Researcher: The target is Response regulatory domain-containing protein: MTMTSDRPDAKAVAGHHSGDDLVPAQAGAPGDHEDPRLSGSEPVSGPRPISVLLYSDDMDTRAKVRMAIGKRLAVDLPPVEWTECATPPAVISAVDAGGFDVLVLDGEAVPAGGMGLCRQLKEEIFECPPIVVLTGRPQDAWLATWSRADAAVAHPLDPRALAEAITVLARRRRG

The starting minibinder is: MRRRRKELRGLWPYIPDLFYKLVEKLTPEELEEIKKADADEIIDLFEEFTGVPMEELVKKYIKQ

Predicted structure:
Amino acid sequence: MTMTSDRPDAKAVAGHHSGDDLVPAQAGAPGDHEDPRLSGSEPVSGPRPISVLLYSDDMDTRAKVRMAIGKRLAVDLPPVEWTECATPPAVISAVDAGGFDVLVLDGEAVPAGGMGLCRQLKEEIFECPPIVVLTGRPQDAWLATWSRADAAVAHPLDPRALAEAITVLARRRRG
Amino acid sequence: MRRRRKELRGLWPYIPDLFYKLVEKLTPEELEEIKKADADEIIDLFEEFTGVPMEELVKKYIKQ
Repeated sequence: MTMTSDRPDAKAVAGHHSGDDLVPAQAGAPGDHEDPRLSGSEPVSGPRPISVLLYSDDMDTRAKVRMAIGKRLAVDLPPVEWTECATPPAVISAVDAGGFDVLVLDGEAVPAGGMGLCRQLKEEIFECPPIVVLTGRPQDAWLATWSRADAAVAHPLDPRALAEAITVLARRRRG
Repeated sequence: MRRRRKELRGLWPYIPDLFYKLVEKLTPEELEEIKKADADEIIDLFEEFTGVPMEELVKKYIKQ
């Protein structure tokens, strides 16, 4: 809450709210809470979910990726929170907004595959999150290298290989 | 490089897809040059080898 506040606020127990309006503007008693501490923002290193962006134009591919991973990458990591994008502009906008631990880009997406997008992000985004590309076409080996991807996992997607690639990169990002 | 780097970055996402569309239209030697080039050069090579500006290649082969 806030300096003025801590009262918990009234809502006592219940209220369940979405999102980041946790700055109700200020309702607490003496504060300083929330310090840079508090307030309005949570530390990057806190126990927040593992945030993963997933790009493919094919919704079945996105579903297969999410199902292969399930809720958690590992018992000691927080649950995964997915942000799905079907187009390159959506990916660029989401990555510009920040907050992701790993990006998963489908190299077979159309009309623009994830390997070209990977290269663009690596060139344009300061401290770009680590990227897994999903591959499968005959020329993809050199293109994956050209794209500067941090890992590649081939279609058809092996759940264990995919989870391991994402887990390694997520631990490196957080750690 | 003849274009500004910013303009080239708007075209980079299409390089892999264009490569697959052009692979049968270029000689093996031209394809190997493309594979050795860095990102800025690849666009210039596509244009040199096809005689067509990259924006038109994308319109013709990708954004149909």

Modeller: All structures and outcomes here come from computation, with nothing measured experimentally.

Researcher: Is the binder's Asp17→Ile variant worth pursuing for binding?

Modeller: No, it is predicted to bind worse. Asp17 forms a salt bridge with target Arg137 and a hydrogen bond to the target's Gly113 backbone. An isoleucine side chain can do neither, which may explain why this candidate cannot be placed reliably. The starting design remains the baseline.

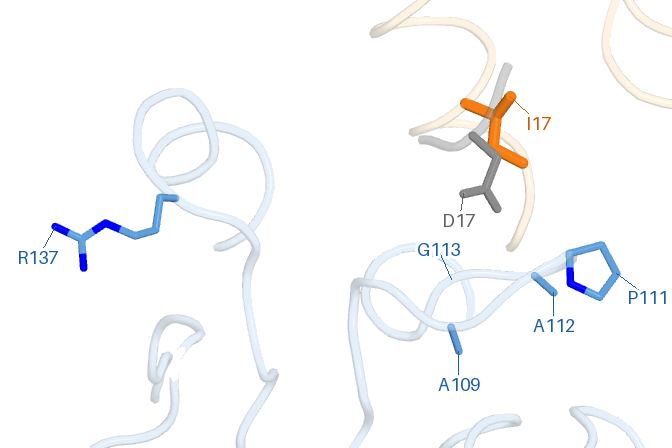
Asp17→Ile, with the old side chain gray, the new one orange, and target residues including Gly113 and Arg137 blue. Each close-up shows one of several predicted models, with close polar atoms joined by dashes; only those that persist from model to model count as bonds in the text.

Researcher: Where does Lys35→Gln stand relative to the baseline?

Modeller: Far ahead in the predictions, and it becomes the baseline. Gln35 still rests against target Trp142 but lacks lysine's hydrogen bond to target Gln139. The binder shifts, bringing its Trp12 and Phe19 onto target Trp146, and Phe19 onto target Leu143. That hydrophobic packing plausibly outweighs the losses, which include binder Asp17's backbone contact with the target.

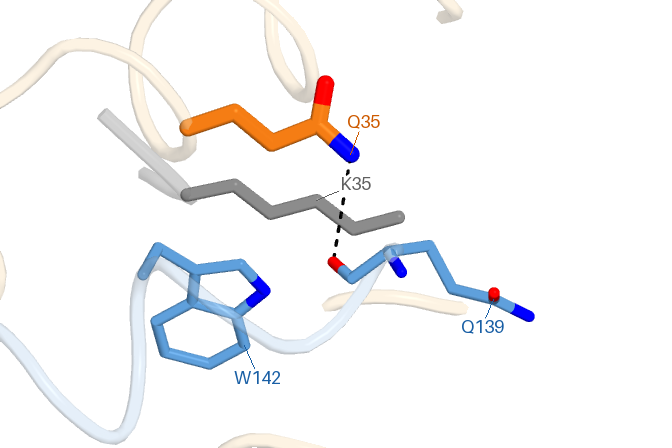
Lys35→Gln near target Gln139 and Trp142, with the old binder overlaid on the new pose.

Researcher: Suppose Ile34→Phe is introduced. What happens to binding?

Modeller: It is expected to weaken, so Ile34 stays. Both side chains contact target Trp142, but binder Phe46 loses its hold on that ring. The bulkier Phe34 may crowd it out.

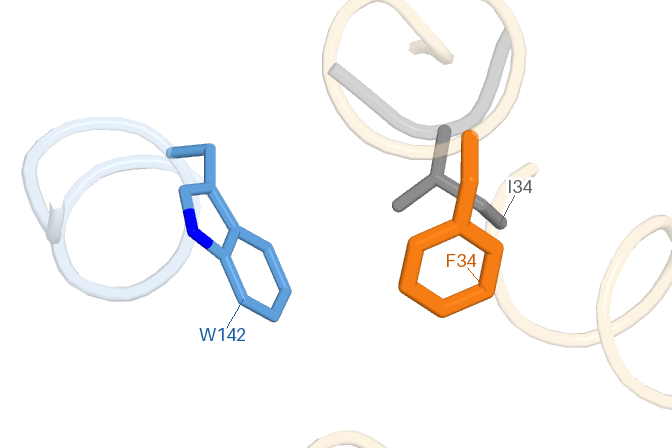
Ile34→Phe beside target Trp142, with the old binder overlaid on the new pose.

Researcher: Is Arg5→Tyr + Pro13→Asn + Tyr20→Arg predicted to be the better binder?

Modeller: Yes, predicted better, and all three carry forward. Tyr5 and Asn13 only graze the target. Arg20 turns tyrosine's hydrogen bond with target Asp140 into a salt bridge and still lies against target Leu143, though near the target's positive Arg137. Binder Asp40 also gains a salt bridge to target Arg119. Better charge pairing may help, but no single mutation can take the credit.

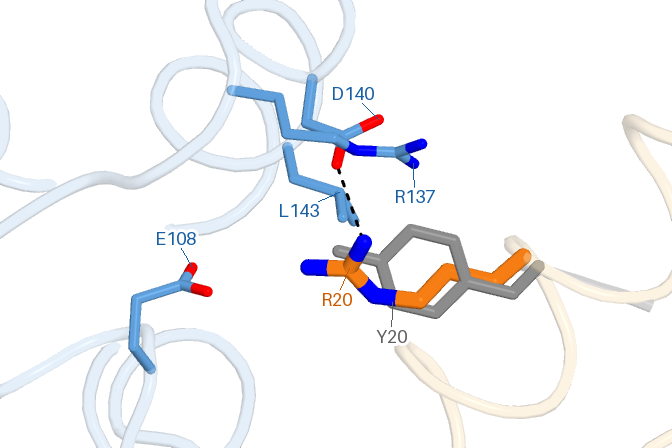
Tyr20→Arg among target Glu108, Arg137, Asp140 and Leu143.

Researcher: Weaker or stronger: the binder with Arg20→Lys?

Modeller: Weaker, as modelled, so Arg20 stays. Lysine keeps the contact with target Leu143 but pairs with target Glu108 instead of Asp140. Arginine's broader charged group may suit this site better, though the contacts don't settle why.

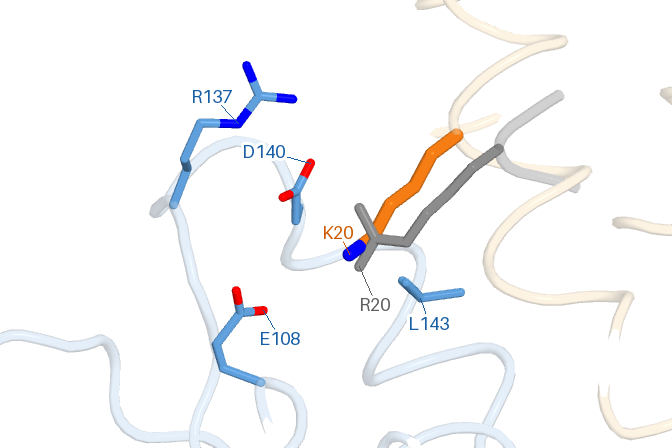
Arg20→Lys among target Glu108, Arg137, Asp140 and Leu143.

Researcher: Is binding enhanced by Asp40→Ala?

Modeller: No, predicted binding is greatly diminished, and Asp40 is retained. From the binder's fourth helix, it forms salt bridges with target Arg119 and Arg148, whereas alanine merely brushes Arg148. These arginines appear to need an acidic partner.

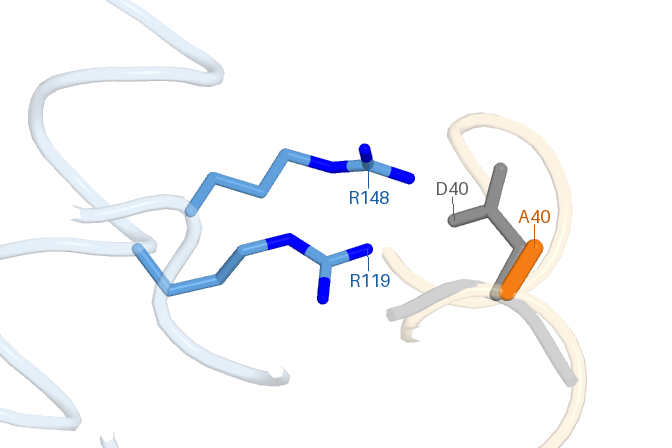
Asp40→Ala beside target Arg119 and Arg148.

Researcher: Is Trp12→Pro + Phe19→Leu + Ile42→Phe worth pursuing?

Modeller: No, it is predicted to bind far worse, and the baseline stands. All three original residues touch target Trp146, and Phe19 and Ile42 also meet target Trp142. The candidate has no dependable bound structure. Proline may distort the second helix, or the other mutations may spoil the hydrophobic fit; their effects cannot be separated.

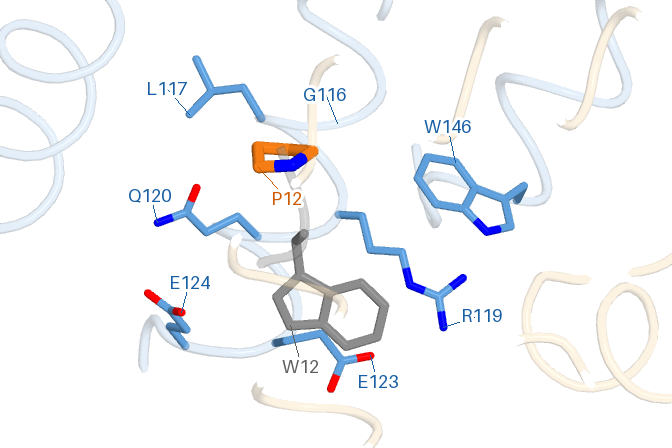
Trp12→Pro near target Arg119, Gln120, Glu123 and Trp146.

Researcher: Where does Gly10→Tyr + Arg20→Trp stand against the baseline?

Modeller: Far behind in predicted binding, so neither is kept. Gly10 sits in a loop, just reaching target Glu124, while Arg20 pairs with target Asp140. Losing loop flexibility or positive charge could hurt, but the candidate's placement is too uncertain to describe new contacts.

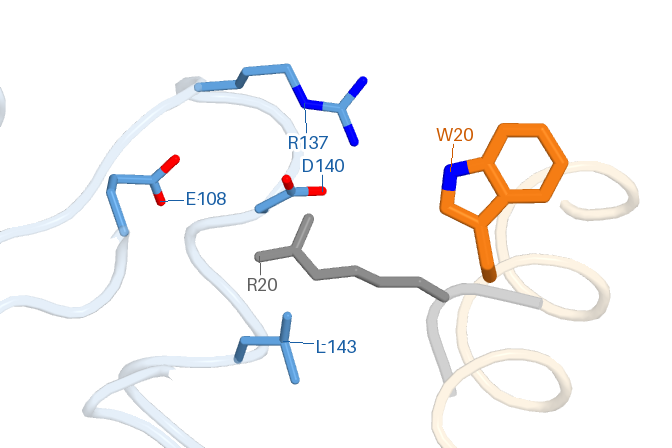
Arg20→Trp near target Glu108, Arg137, Asp140 and Leu143, with the variant overlaid on the earlier pose.

Researcher: Suppose the binder takes Arg3→Glu. What happens?

Modeller: Computed binding weakens, so Arg3 stays. Neither residue makes a lasting target contact from this first-helix position. Binder Arg9 loses its packing against target Glu124, while binder Arg20 gains a salt bridge to target Glu108. The effect seems indirect, and the contacts don't clearly explain it.

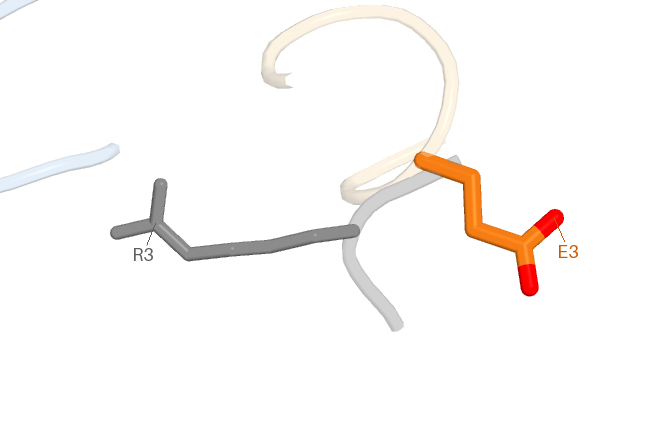
Arg3→Glu, with the old binder overlaid on the new pose and no target residue close enough to draw.

Researcher: Is Ala39→Asp predicted to be the better binder?

Modeller: No, predicted far worse, and Ala39 remains. Alanine fits against target Trp146 and Arg148. Aspartate gains salt bridges to target Arg119 and Arg148 but approaches the target's negative Glu123. The binder shifts, separating its Phe19 from target Trp146 and breaking its Asp40 bridge to target Arg119. The new pairs apparently cost more than they supply.

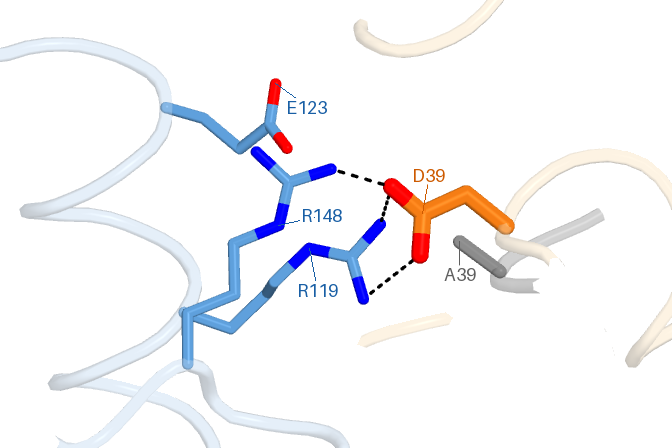
Ala39→Asp near target Arg119, Glu123 and Arg148, with the old binder overlaid on the new pose.

Researcher: Weaker or stronger: Arg20→Trp alone?

Modeller: Much weaker by prediction, so the baseline holds. No trustworthy binding arrangement emerges. Tryptophan cannot replace the salt bridge to target Asp140, but uncharged tyrosine fits here in the starting design, so bulk or shape probably matters too. This mutation could by itself account for the earlier result with Gly10→Tyr.

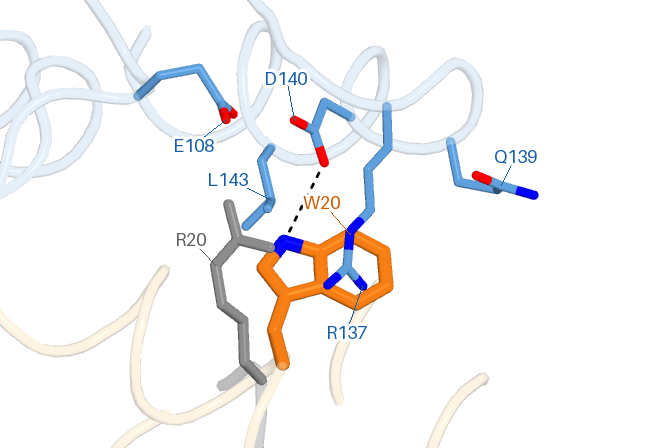
Arg20→Trp among target Glu108, Arg137, Gln139, Asp140 and Leu143.

Researcher: Is binding enhanced by Trp12→Leu + Ile43→Glu?

Modeller: Yes, modelled binding is enhanced, making this the baseline. Leu12 preserves tryptophan's contacts with target Arg119, Gln120 and Trp146, trading Glu123 for Gly116. Where Ile43 hardly reaches the target, Glu43 forms a salt bridge with target Arg119 and both hydrogen-bonds to and lies against target Trp146. Binder Tyr5 also engages target Glu123 and Glu124. Glutamate looks well matched, although neither mutation is isolated.

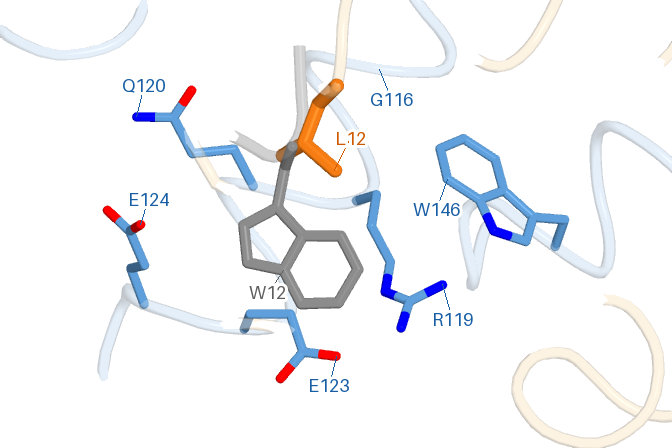
Trp12→Leu near target Gly116, Arg119, Gln120 and Trp146.

Researcher: Is Arg3→Glu + Ile34→Val + Glu43→Ile worth pursuing?

Modeller: No, it is predicted to bind far worse, and none is kept. Position 3 still has no stable target contact, and Val34 still meets target Trp142. Ile43 gives up the salt bridge to target Arg119 and the hydrogen bond to target Trp146. That likely contributes, but Arg3→Glu alone is also unfavorable on the previous baseline.

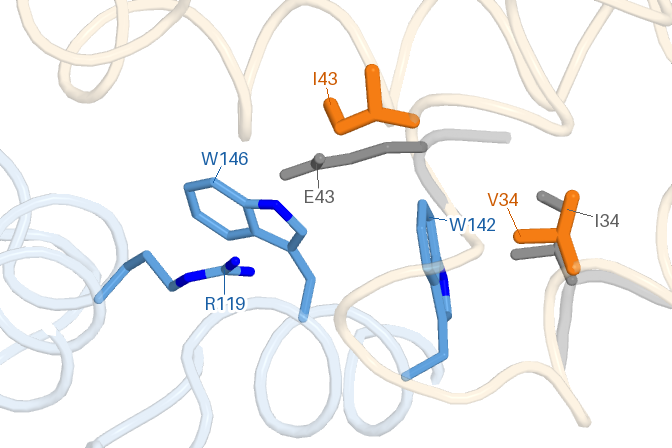
Glu43→Ile + Ile34→Val near target Arg119, Trp142 and Trp146.

Researcher: Where does Phe19→Val stand relative to the baseline?

Modeller: Far behind, as computed, so Phe19 stays. Its ring spans target Trp142, Leu143 and Trp146, while valine reaches only Trp142. Binder Asp40 also loses its bridge to target Arg119. A short side chain probably leaves this hydrophobic patch underfilled.

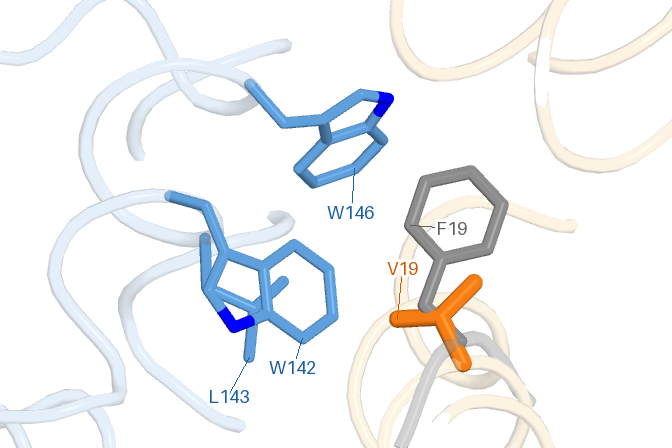
Phe19→Val beside target Trp142, Leu143 and Trp146.

Researcher: Suppose Asn13→Trp is introduced. What happens to binding?

Modeller: It is expected to weaken, so Asn13 stays. Asparagine hydrogen-bonds to the target backbone at Pro111 and Gly113. Tryptophan instead spreads over target Pro88, Ile92, Ala112, Gly116 and Leu117 and hydrogen-bonds to target Gln120. The wider footprint apparently fails to repay the lost backbone bonds and reduced packing by binder Arg9, Leu12 and Ile42.

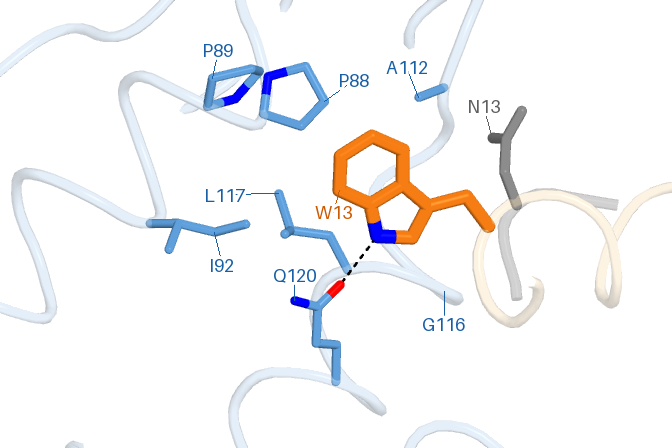
Asn13→Trp near target Pro88, Ile92, Ala112, Leu117 and Gln120.

Researcher: Is Arg2→Asn + Arg9→Asp + Pro16→Lys predicted to be the better binder?

Modeller: No, predicted far worse, leaving the baseline unchanged. Asn2 only skims target Gln120. Asp9 abandons arginine's salt bridge with target Glu124 for target Ala112 and Gly113, and Lys16 exchanges proline's contact with target Trp146 for target Glu108 and Leu143. The binder shifts, and its Tyr5 leaves target Glu123 and Glu124. Charge reversal beside those acids may contribute, but the mutations cannot be disentangled.

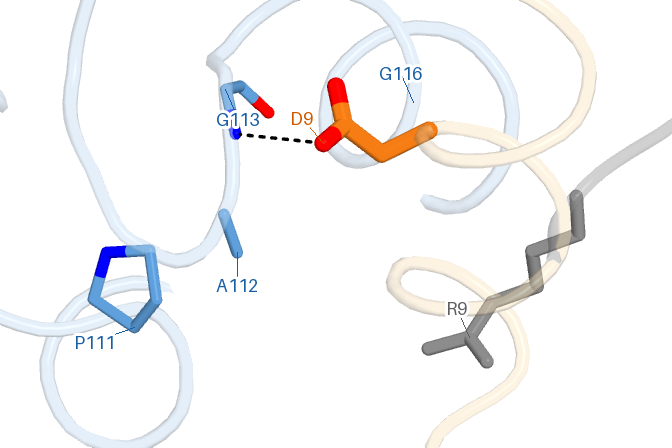
Arg9→Asp near target Pro111, Ala112, Gly113 and Gly116, with the old binder overlaid on the new pose.

Researcher: Which design is best overall?

Modeller: The one carrying Arg5→Tyr + Trp12→Leu + Pro13→Asn + Tyr20→Arg + Lys35→Gln + Ile43→Glu. It is predicted to bind far better than the start, with a confidently modelled interface.

Its sequence is: MRRRYKELRGLLNYIPDLFRKLVEKLTPEELEEIQKADADEIEDLFEEFTGVPMEELVKKYIKQ

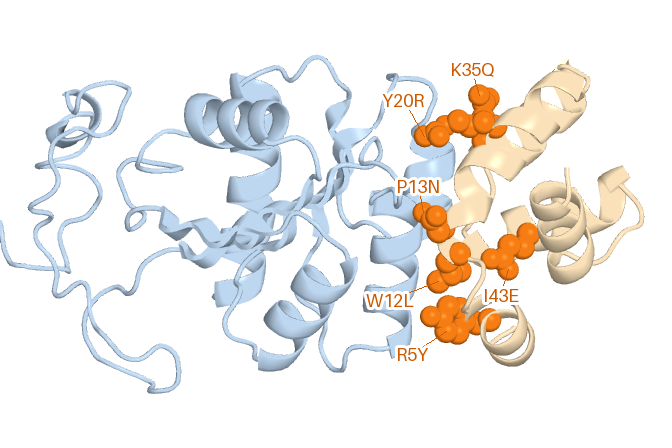
The final complex, with the target pale blue, the binder pale orange and side chains that differ from the start as orange spheres.

Researcher: What does this target want from a binder?

Modeller: The predictions favor hydrophobic cover over target Trp142, Leu143 and Trp146. A large ring at binder position 19 spans that patch, supported by binder Leu12, Ile15, Pro16, Val23, Ile34, Ile42 and Phe46. Alongside, they favor acids at binder positions 40 and 43 facing the target's Arg119 and Arg148 patch, with small, neutral Ala39 next to them.

At the edges, the favored binder has Arg20 near target Glu108 and Asp140, Asn13 bonding to the target backbone, and Tyr5 and Arg9 against target Glu124.

In the binder, the predictions argue against shrinking Phe19, removing the acid at 17 or 40, introducing one at 3 or 39, or placing tryptophan at 13 or 20 or phenylalanine at 34. Extra contacts seem to bring little when they displace well-matched ones.